# Editing a nanobody against a Coriobacteriaceae DUF4160 protein

The target, a DUF4160 domain-containing protein from Coriobacteriaceae: MLGRHRGNKPRLFLFQGFAIFFWTGEDGELVHVHVAKGRPTVGATKIWLTRNGGCVLASNGSKLCKKDLANVMDFVLANHAEICDRWKAYFHGDISFYK

The starting nanobody: QVQLVESGGALVQPGGSLRLSCAASGRTVSLNRIRWYRQAPGKEREWVAYIQSDNSFILYEDSVKGRFTISRDDARNTVYLQMNSLKPEDTAVYYCAASKFSGQEMTLYWGQGTQVTVSS

Predicted structure:
Amino acid sequence: MLGRHRGNKPRLFLFQGFAIFFWTGEDGELVHVHVAKGRPTVGATKIWLTRNGGCVLASNGSKLCKKDLANVMDFVLANHAEICDRWKAYFHGDISFYK
Amino acid sequence: QVQLVESGGALVQPGGSLRLSCAASGRTVSLNRIRWYRQAPGKEREWVAYIQSDNSFILYEDSVKGRFTISRDDARNTVYLQMNSLKPEDTAVYYCAASKFSGQEMTLYWGQGTQVTVSS
């Protein structure tokens, strides 16, 4: 059981050294994830999920290179349904997509 | 322009096996980021299996783990979905899809689908 130990900031995945997560204060926003090298940080790369199962880079604050962006964004697509489910569960409501 | 073509769908009895194929047409197409989806009548399309870059990462939806195997044949530029121990619940149109990264957006290109029917 990891829930108590991870109470500050939800982390969805650790993929090839990248933390993929969202912040607790994002209720009401369009569904997205942040990506940081190692651990969650403010100003990290932000990726919008789209309704049709894709994703769009909003900003690249973690400065991932093109290869790493492609790999991480493709991993996000592979987990698109789970990310949406966890977003809905955490914020207790309908989700909205960037497009 | 990339076009994906699925094949291998058929009518099969419960407990049977099928191998689906996903082949790409077009100039230069890499099948490094391929996934399979399925859509049963009256249901939303659902993800089934995924293979990323050089077979370094493979992921399955829980209901197919241990029964389905995704693989790639580089020589034939083809991705396969081996489906064993098939159940009536596996009846669906199966789609392969490839992802493409523009530098800012990751999008999916879909095949036309192949029908799998599991019924006695």
């Amino acid at each position: 059981m990891l829930g108590r130990h991870r109470g500050n900031k939800p982390r969805l995945f650790l993929f090839q050294g990248f933390a993929i997560f969202f912040w607790t204060g994002e209720d009401g926003e369009l569904v997205h994830v942040h990506v940081a090298k190692g651990r969650p940080t403010v100003g990290a790369t932000k990726i919008w999920l789209t309704r049709n199962g894709g994703c769009v880079l909003a900003s690249n604050g973690s400065k991932l290179c093109k290869k790493d962006l492609a790999n991480v964004m493709d991993f996000v697509l592979a987990n698109h349904a789970e990310i949406c489910d966890r977003w809905k569960a955490y914020f207790h409501g309908d989700i909205s997509f960037y497009k | 322009q990339v076009q994906l073509v699925e094949s291998g769908g058929a009518l099969v009895q419960p407990g049977g096996s099928l191998r689906l194929s996903c082949a790409a047409s077009g100039r230069t197409v890499s099948l490094n980021r391929i996934r399979w989806y399925r859509q049963a009548p009256g249901k939303e399309r659902e993800w089934v299996a995924y293979i990323q870059s050089d077979n370094s990462f493979i992921l399955y939806e829980d209901s197919v783990k241990g029964r389905f195997t995704i693989s790639r044949d580089d020589a034939r530029n083809t991705v396969y979905l081996q489906m064993n121990s098939l159940k009536p619940e596996d009846t669906a149109v199966y789609y392969c899809a490839a992802s493409k990264f523009s530098g800012q957006e990751m999008t999916l290109y879909w095949g036309q689908g192949t029908q799998v029917t599991v019924s006695s």

The site centered on a target helix running from Lys67 to Ala78, where Asp74 sat among the nonpolar Ala70, Met73 and Leu77, and on a strand from Gly53 to Leu57. The binder's CDR1 and CDR2 met the helix, while CDR3 touched both helix and strand.

All structures and binding outcomes here came from prediction, with nothing measured. Numbering is sequential along each chain and follows no antibody scheme. Each round edited the working design, meaning the best binder up to that point.

## The binder's loops along the helix

Round 1 changed Phe57 to Leu, Leu59 to Asp and Leu108 to Thr. Phe57 had rested on target Phe75, Leu59 had grazed target Asn79, and Leu108 had lain against target Leu77. The short version was likely far worse binding, and the edits were discarded. No reliable pose emerged, and the blame could not be divided among the three.

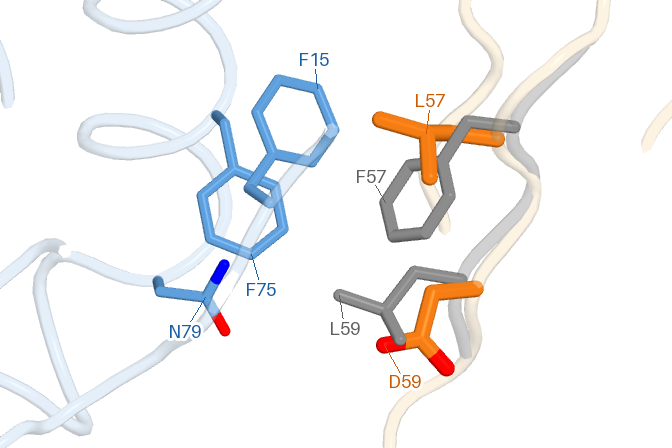
Phe57 to Leu and Leu59 to Asp are overlaid on the earlier pose, with old side chains gray, new ones orange, and target Phe15, Phe75 and Asn79 blue. The close-ups each come from a single predicted structure, whose polar contacts are dashed; the text counts only contacts that most of the models share.

Round 2 changed Asn32 to Gln, Arg33 to Ser and Asn55 to Gly. Neither asparagine had a stable contact, while Arg33 had a salt bridge to target Asp74 and a hydrogen bond to target Asn71. The edits left the predicted hold tighter, and all three entered the working design. Gln32 now reached target Ala70 and Asp74 and took over the bond to Asn71, while Ser33 hydrogen-bonded to Asp74. Sharing the work between two neutral side chains may have suited the helix, though no edit was tested alone.

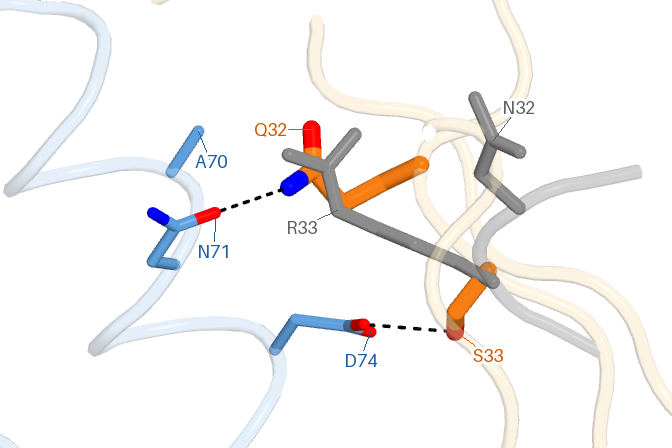
Arg33 to Ser and Asn32 to Gln are shown with target Ala70, Asn71 and Asp74.

## CDR3 and the target strand

Round 3 returned Gln32 to Asn and changed Gln104 to Asp. Gln32 had touched the helix, and Gln104 had shared a backbone hydrogen bond with target Leu57. The pair appeared to impair predicted binding and was set aside. The backbone bond survived and binder Phe57 regained target Phe75, but Asn32 lost touch with the helix. Its shorter reach was a plausible cause, although the new charge at 104 could also have mattered.

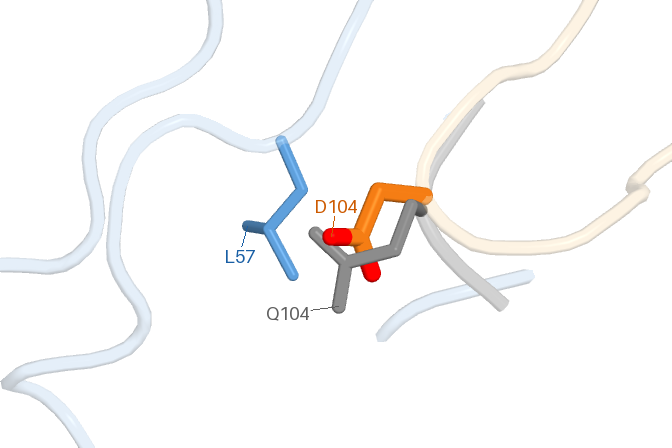
Gln104 to Asp is shown beside target Leu57.

Round 4 changed Leu108 to Tyr, at the contact with target Leu77. The edit was computed to be unfavorable, so leucine stayed. Tyrosine still lay against Leu77, and the contacts alone did not explain the loss.

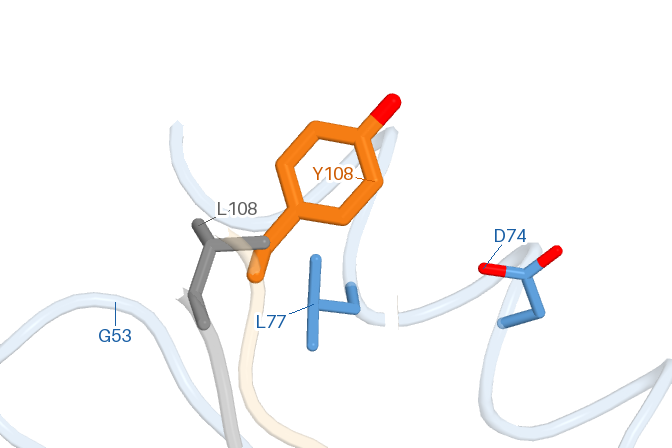
Leu108 to Tyr is shown with target Gly53, Asp74 and Leu77.

Round 5 changed Ser99 to Asp and Glu105 to Ile. Ser99 had hydrogen-bonded to target Asp74, and Glu105 had leaned on target Val56 while forming a salt bridge with target Lys99. The variant was one to drop, predicted to bind far worse. It had no dependable pose. Putting a carboxylate beside Asp74 and removing the partner of Lys99 could each have been costly.

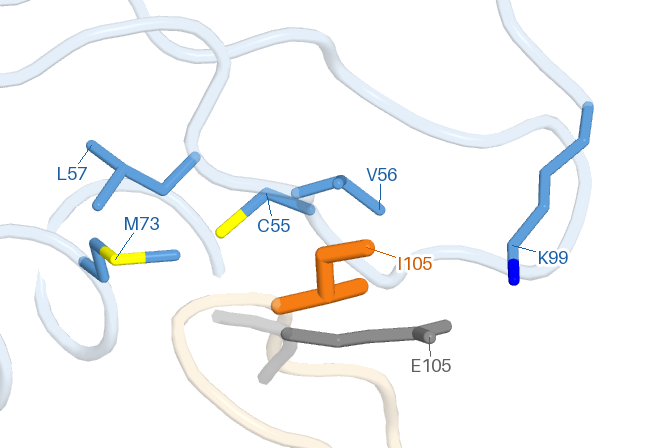
Glu105 to Ile is overlaid on the earlier pose near target Val56, Leu57 and Lys99.

Round 6 changed Gln104 to Leu, at the backbone bond to target Leu57. The modelled interaction suffered, and glutamine stayed. Leucine kept the bond and added packing against Leu57, and CDR2 picked up target Gln16 and Leu2. However, binder Gln32 lost target Asn71 and Asp74, and binder Phe101 lost target Ala70. The gain on the strand seemed to come at the expense of the helix.

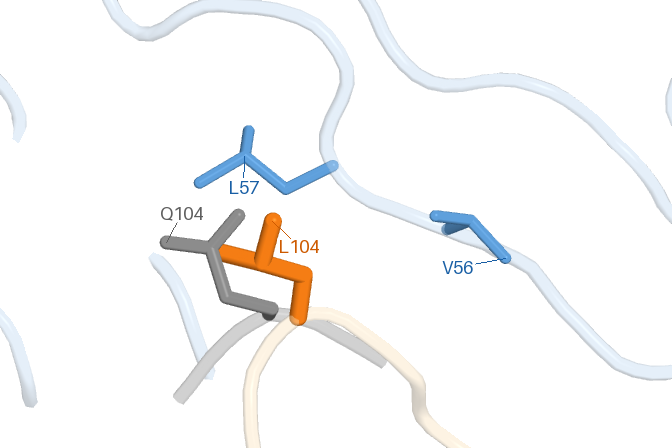
Gln104 to Leu is shown with target Val56 and Leu57.

## CDR2 and the helix face

Round 7 changed binder Phe57 to Leu on its own. In the working design, the ring lay against target Phe15. In short, binding was likely better, and the edit was carried forward. Leucine kept the same partner, so perhaps a smaller nonpolar group fitted there more easily. This also suggested that the trouble in round 1 lay with the other edits or the earlier background.

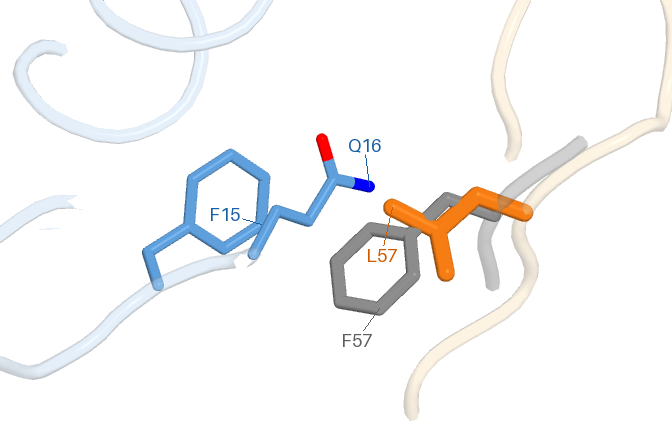
Phe57 to Leu is shown with target Phe15 and Gln16.

Round 8 changed Gln52 to His, Phe101 to Tyr and Thr107 to Phe. Gln52 had hydrogen-bonded to target Asn71, Phe101 had covered target Lys66, Ala70 and Met73, and Thr107 had brushed target Leu77. The edits left the predicted hold far looser and were rejected. The binder could not be placed with confidence. A hydroxyl on a largely nonpolar patch was one possible cause, as were a lost hydrogen bond at 52 and added bulk at 107.

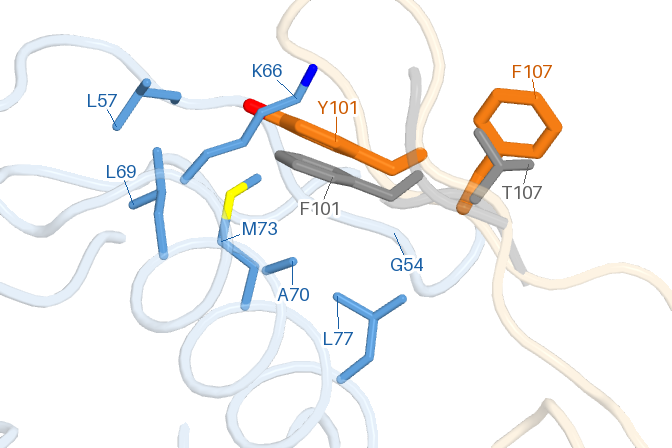
Phe101 to Tyr and Thr107 to Phe are shown with target Lys66, Ala70, Met73 and Leu77.

Round 9 changed Gln32 to Arg, where glutamine had touched target Ala70, Asn71 and Asp74. This appeared to impair modelled binding severely, so glutamine remained. Arginine formed a salt bridge with Asp74, but glutamine's contacts disappeared, along with the hydrogen bond from binder Tyr50 to Asp74. Fit probably mattered more than charge here, with asparagine too short and arginine too long.

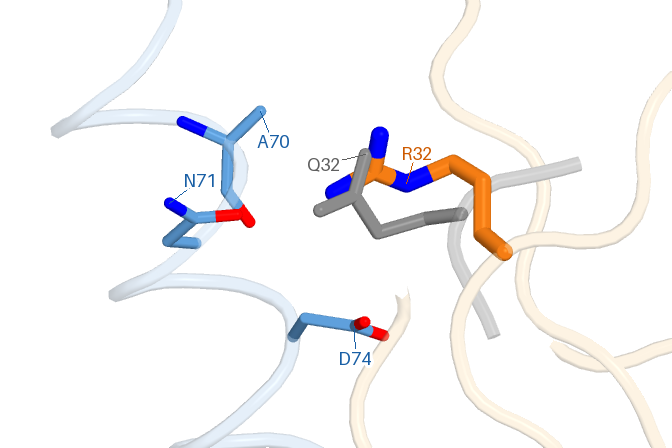
Gln32 to Arg is shown with target Ala70, Asn71 and Asp74.

Round 10 changed Leu31 to Ile and Tyr50 to Asp. Leu31 had no lasting contact, whereas Tyr50 had pressed against target Asp74 and hydrogen-bonded to it. The pair was computed to be favorable and joined the working design. Ile31 made no stable contact either, Asp50 put a like charge near Asp74, and binder Gln32 lost its bond to target Asn71. Elsewhere, though, binder Trp47 met target Ala78, binder Asp54 formed a salt bridge with target Lys67, and binder Leu108 reached target Gly53. Removing the ring may have let the binder settle differently, but neither edit was isolated.

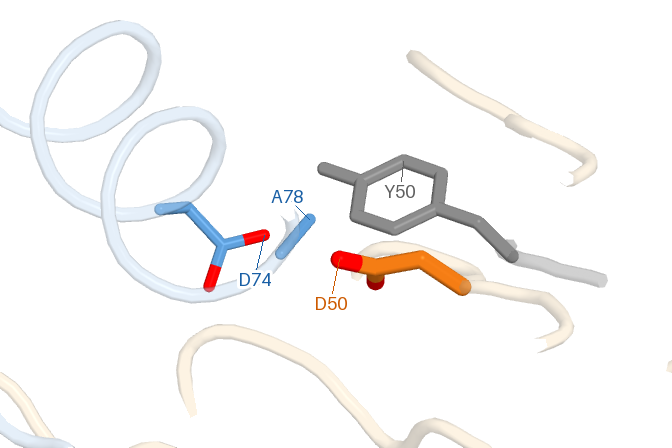
Tyr50 to Asp is shown with target Asp74 and Ala78.

## Between helix and strand

Round 11 changed Gln104 to Leu and Leu108 to Trp. Gln104 had both bonded to and rested on target Leu57, and Leu108 had touched target Gly53 and Leu77. This variant was dropped, with far worse binding expected. No trustworthy pose was found. The result agreed with the earlier losses from leucine at 104 and an aromatic ring at 108.

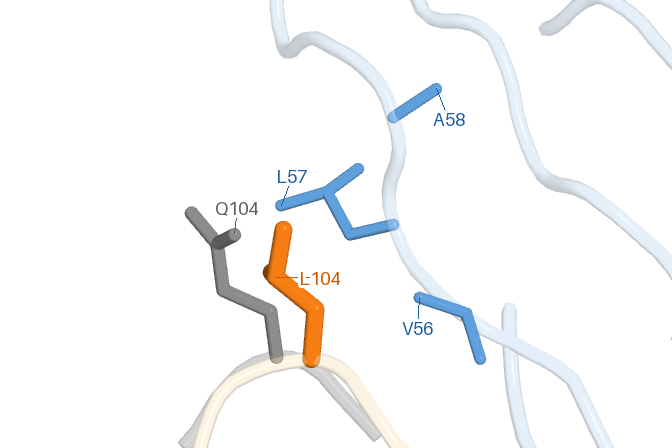
Gln104 to Leu is overlaid on the earlier pose beside target Val56, Leu57 and Ala58.

Round 12 changed Ser56 to Tyr and Met106 to Leu. Ser56 had hydrogen-bonded to target Lys67. Met106 had made a backbone bond to target Cys55 while lying across target Ala70, Met73, Asp74 and Leu77. The predicted interaction suffered badly, and neither edit was kept. The binder shifted, leaving Leu106 just brushing target Asn71 and Tyr56 skimming target Val56 and Lys99. Either edit could have dislodged it.

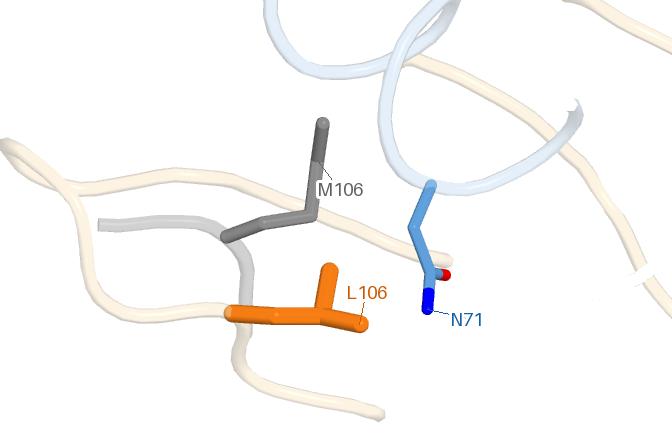
Met106 to Leu is shown near target Asn71, with the old binder overlaid on the new pose.

Round 13 changed only Met106 to Ile, at that same bridge between strand and helix. The short version was likely worse binding, so methionine stayed. Isoleucine retained target Met73 and Leu77 but lost Ala70, Asp74 and the backbone bond to Cys55, and binder Leu108 lost its packing too. A flexible, unbranched chain probably spanned this surface better than a branched one.

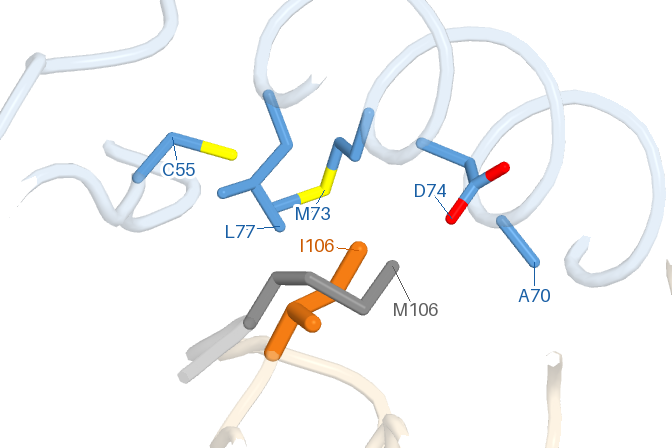
Met106 to Ile is shown with target Cys55, Ala70, Met73, Asp74 and Leu77.

## Around target Lys67, Asp74 and Leu77

Round 14 changed Ser33 to Tyr, Ser56 to Asp and Leu59 to Gln. The serines had hydrogen-bonded to target Asp74 and Lys67 respectively, and Leu59 had grazed target Phe75. The edits left the computed hold far looser and were discarded. There was no reliable pose to inspect, but a large ring at 33 may have crowded Asp74.

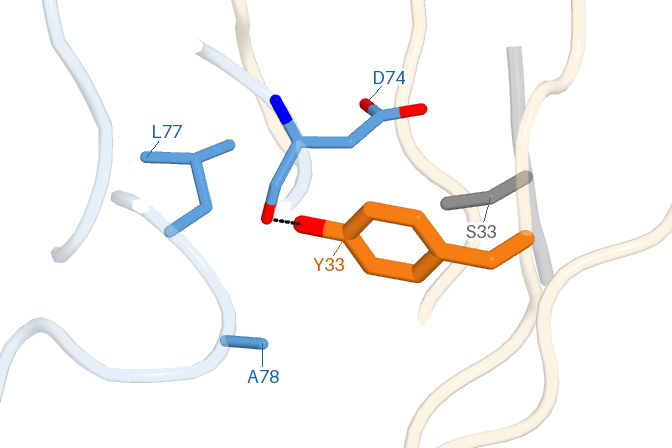
Ser33 to Tyr is shown with target Asp74, Leu77 and Ala78.

Round 15 changed Ser33 to Ile, Asp54 to Asn and Ser99 to His. Both serines had hydrogen-bonded to target Asp74, and Asp54 had paired with target Lys67. The set appeared to impair predicted binding greatly and was not kept. The pose was uncertain. Replacing small hydroxyl donors and neutralizing a salt bridge could both have contributed.

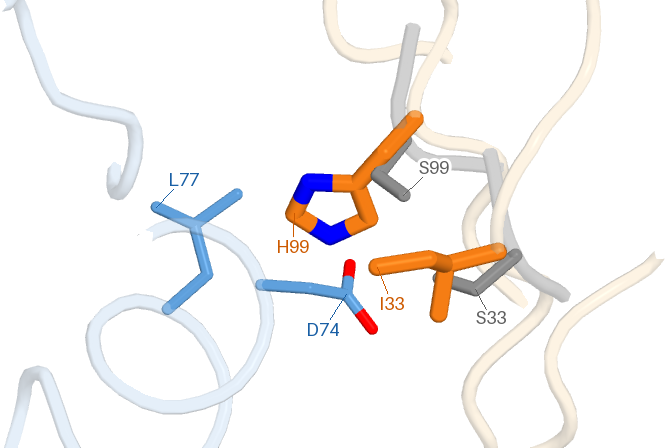
Ser99 to His and Ser33 to Ile are overlaid on the earlier pose near target Asp74 and Leu77.

Round 16 changed Leu108 to Ser, where leucine had covered target Gly53 and Leu77. The edit was predicted to be strongly unfavorable, and leucine stayed. This one substitution left no convincing pose. Taken with the tyrosine result, it suggested that the spot needed a medium-sized aliphatic side chain, which also fitted the variants carrying threonine or tryptophan.

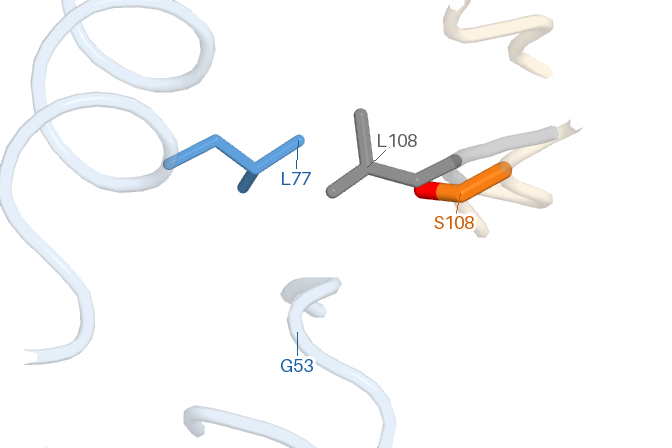
Leu108 to Ser is overlaid on the earlier pose beside target Gly53 and Leu77.

## The whole interface

The best design came from round 10 and carried Leu31 to Ile, Asn32 to Gln, Arg33 to Ser, Tyr50 to Asp, Asn55 to Gly and Phe57 to Leu. It was predicted to bind far better than the start, with moderate confidence in the modelled interface.

Its sequence: QVQLVESGGALVQPGGSLRLSCAASGRTVSIQSIRWYRQAPGKEREWVADIQSDGSLILYEDSVKGRFTISRDDARNTVYLQMNSLKPEDTAVYYCAASKFSGQEMTLYWGQGTQVTVSS

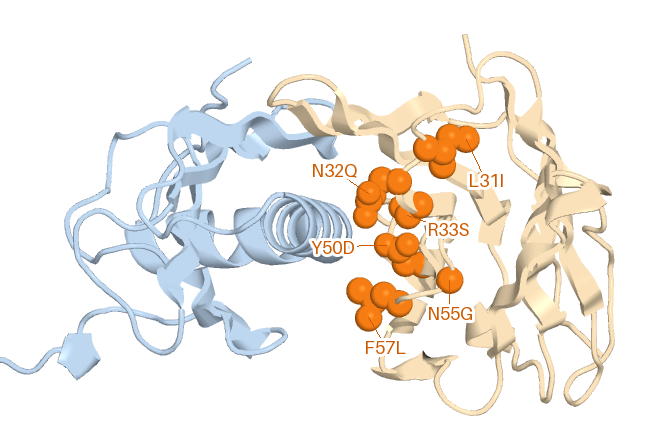
The final complex is shown with the target pale blue, the binder pale orange, and side chains that differ from the start as orange spheres.

The predictions favored keeping the binder's CDR3 intact. Phe101, the unbranched Met106 and the aliphatic Leu108 covered the nonpolar face of the helix, Gln104 and Met106 made backbone bonds to the strand, and the acidic Glu105 paired with target Lys99.

Around target Asp74, they favored small hydrogen-bond donors at binder positions 33 and 99, alongside the salt bridge from binder Arg35, which was never edited. Glutamine did best at 32, although it had no stable contact in the final model. In CDR2, the preferred design set leucine against target Phe15, Gln52 against target Asn71, and Asp54 and Ser56 against target Lys67. It also had the smaller aspartate at 50, despite the like charge nearby.

The clearest things to avoid, each tested alone, were arginine at binder position 32, leucine at 104, isoleucine at 106, and serine or tyrosine at 108. Bulky replacements for the serines were also suspect, though seen only in combination. An added salt bridge or nonpolar contact was not enough to improve predicted binding, so each edit had to be judged by its effect on the whole interface.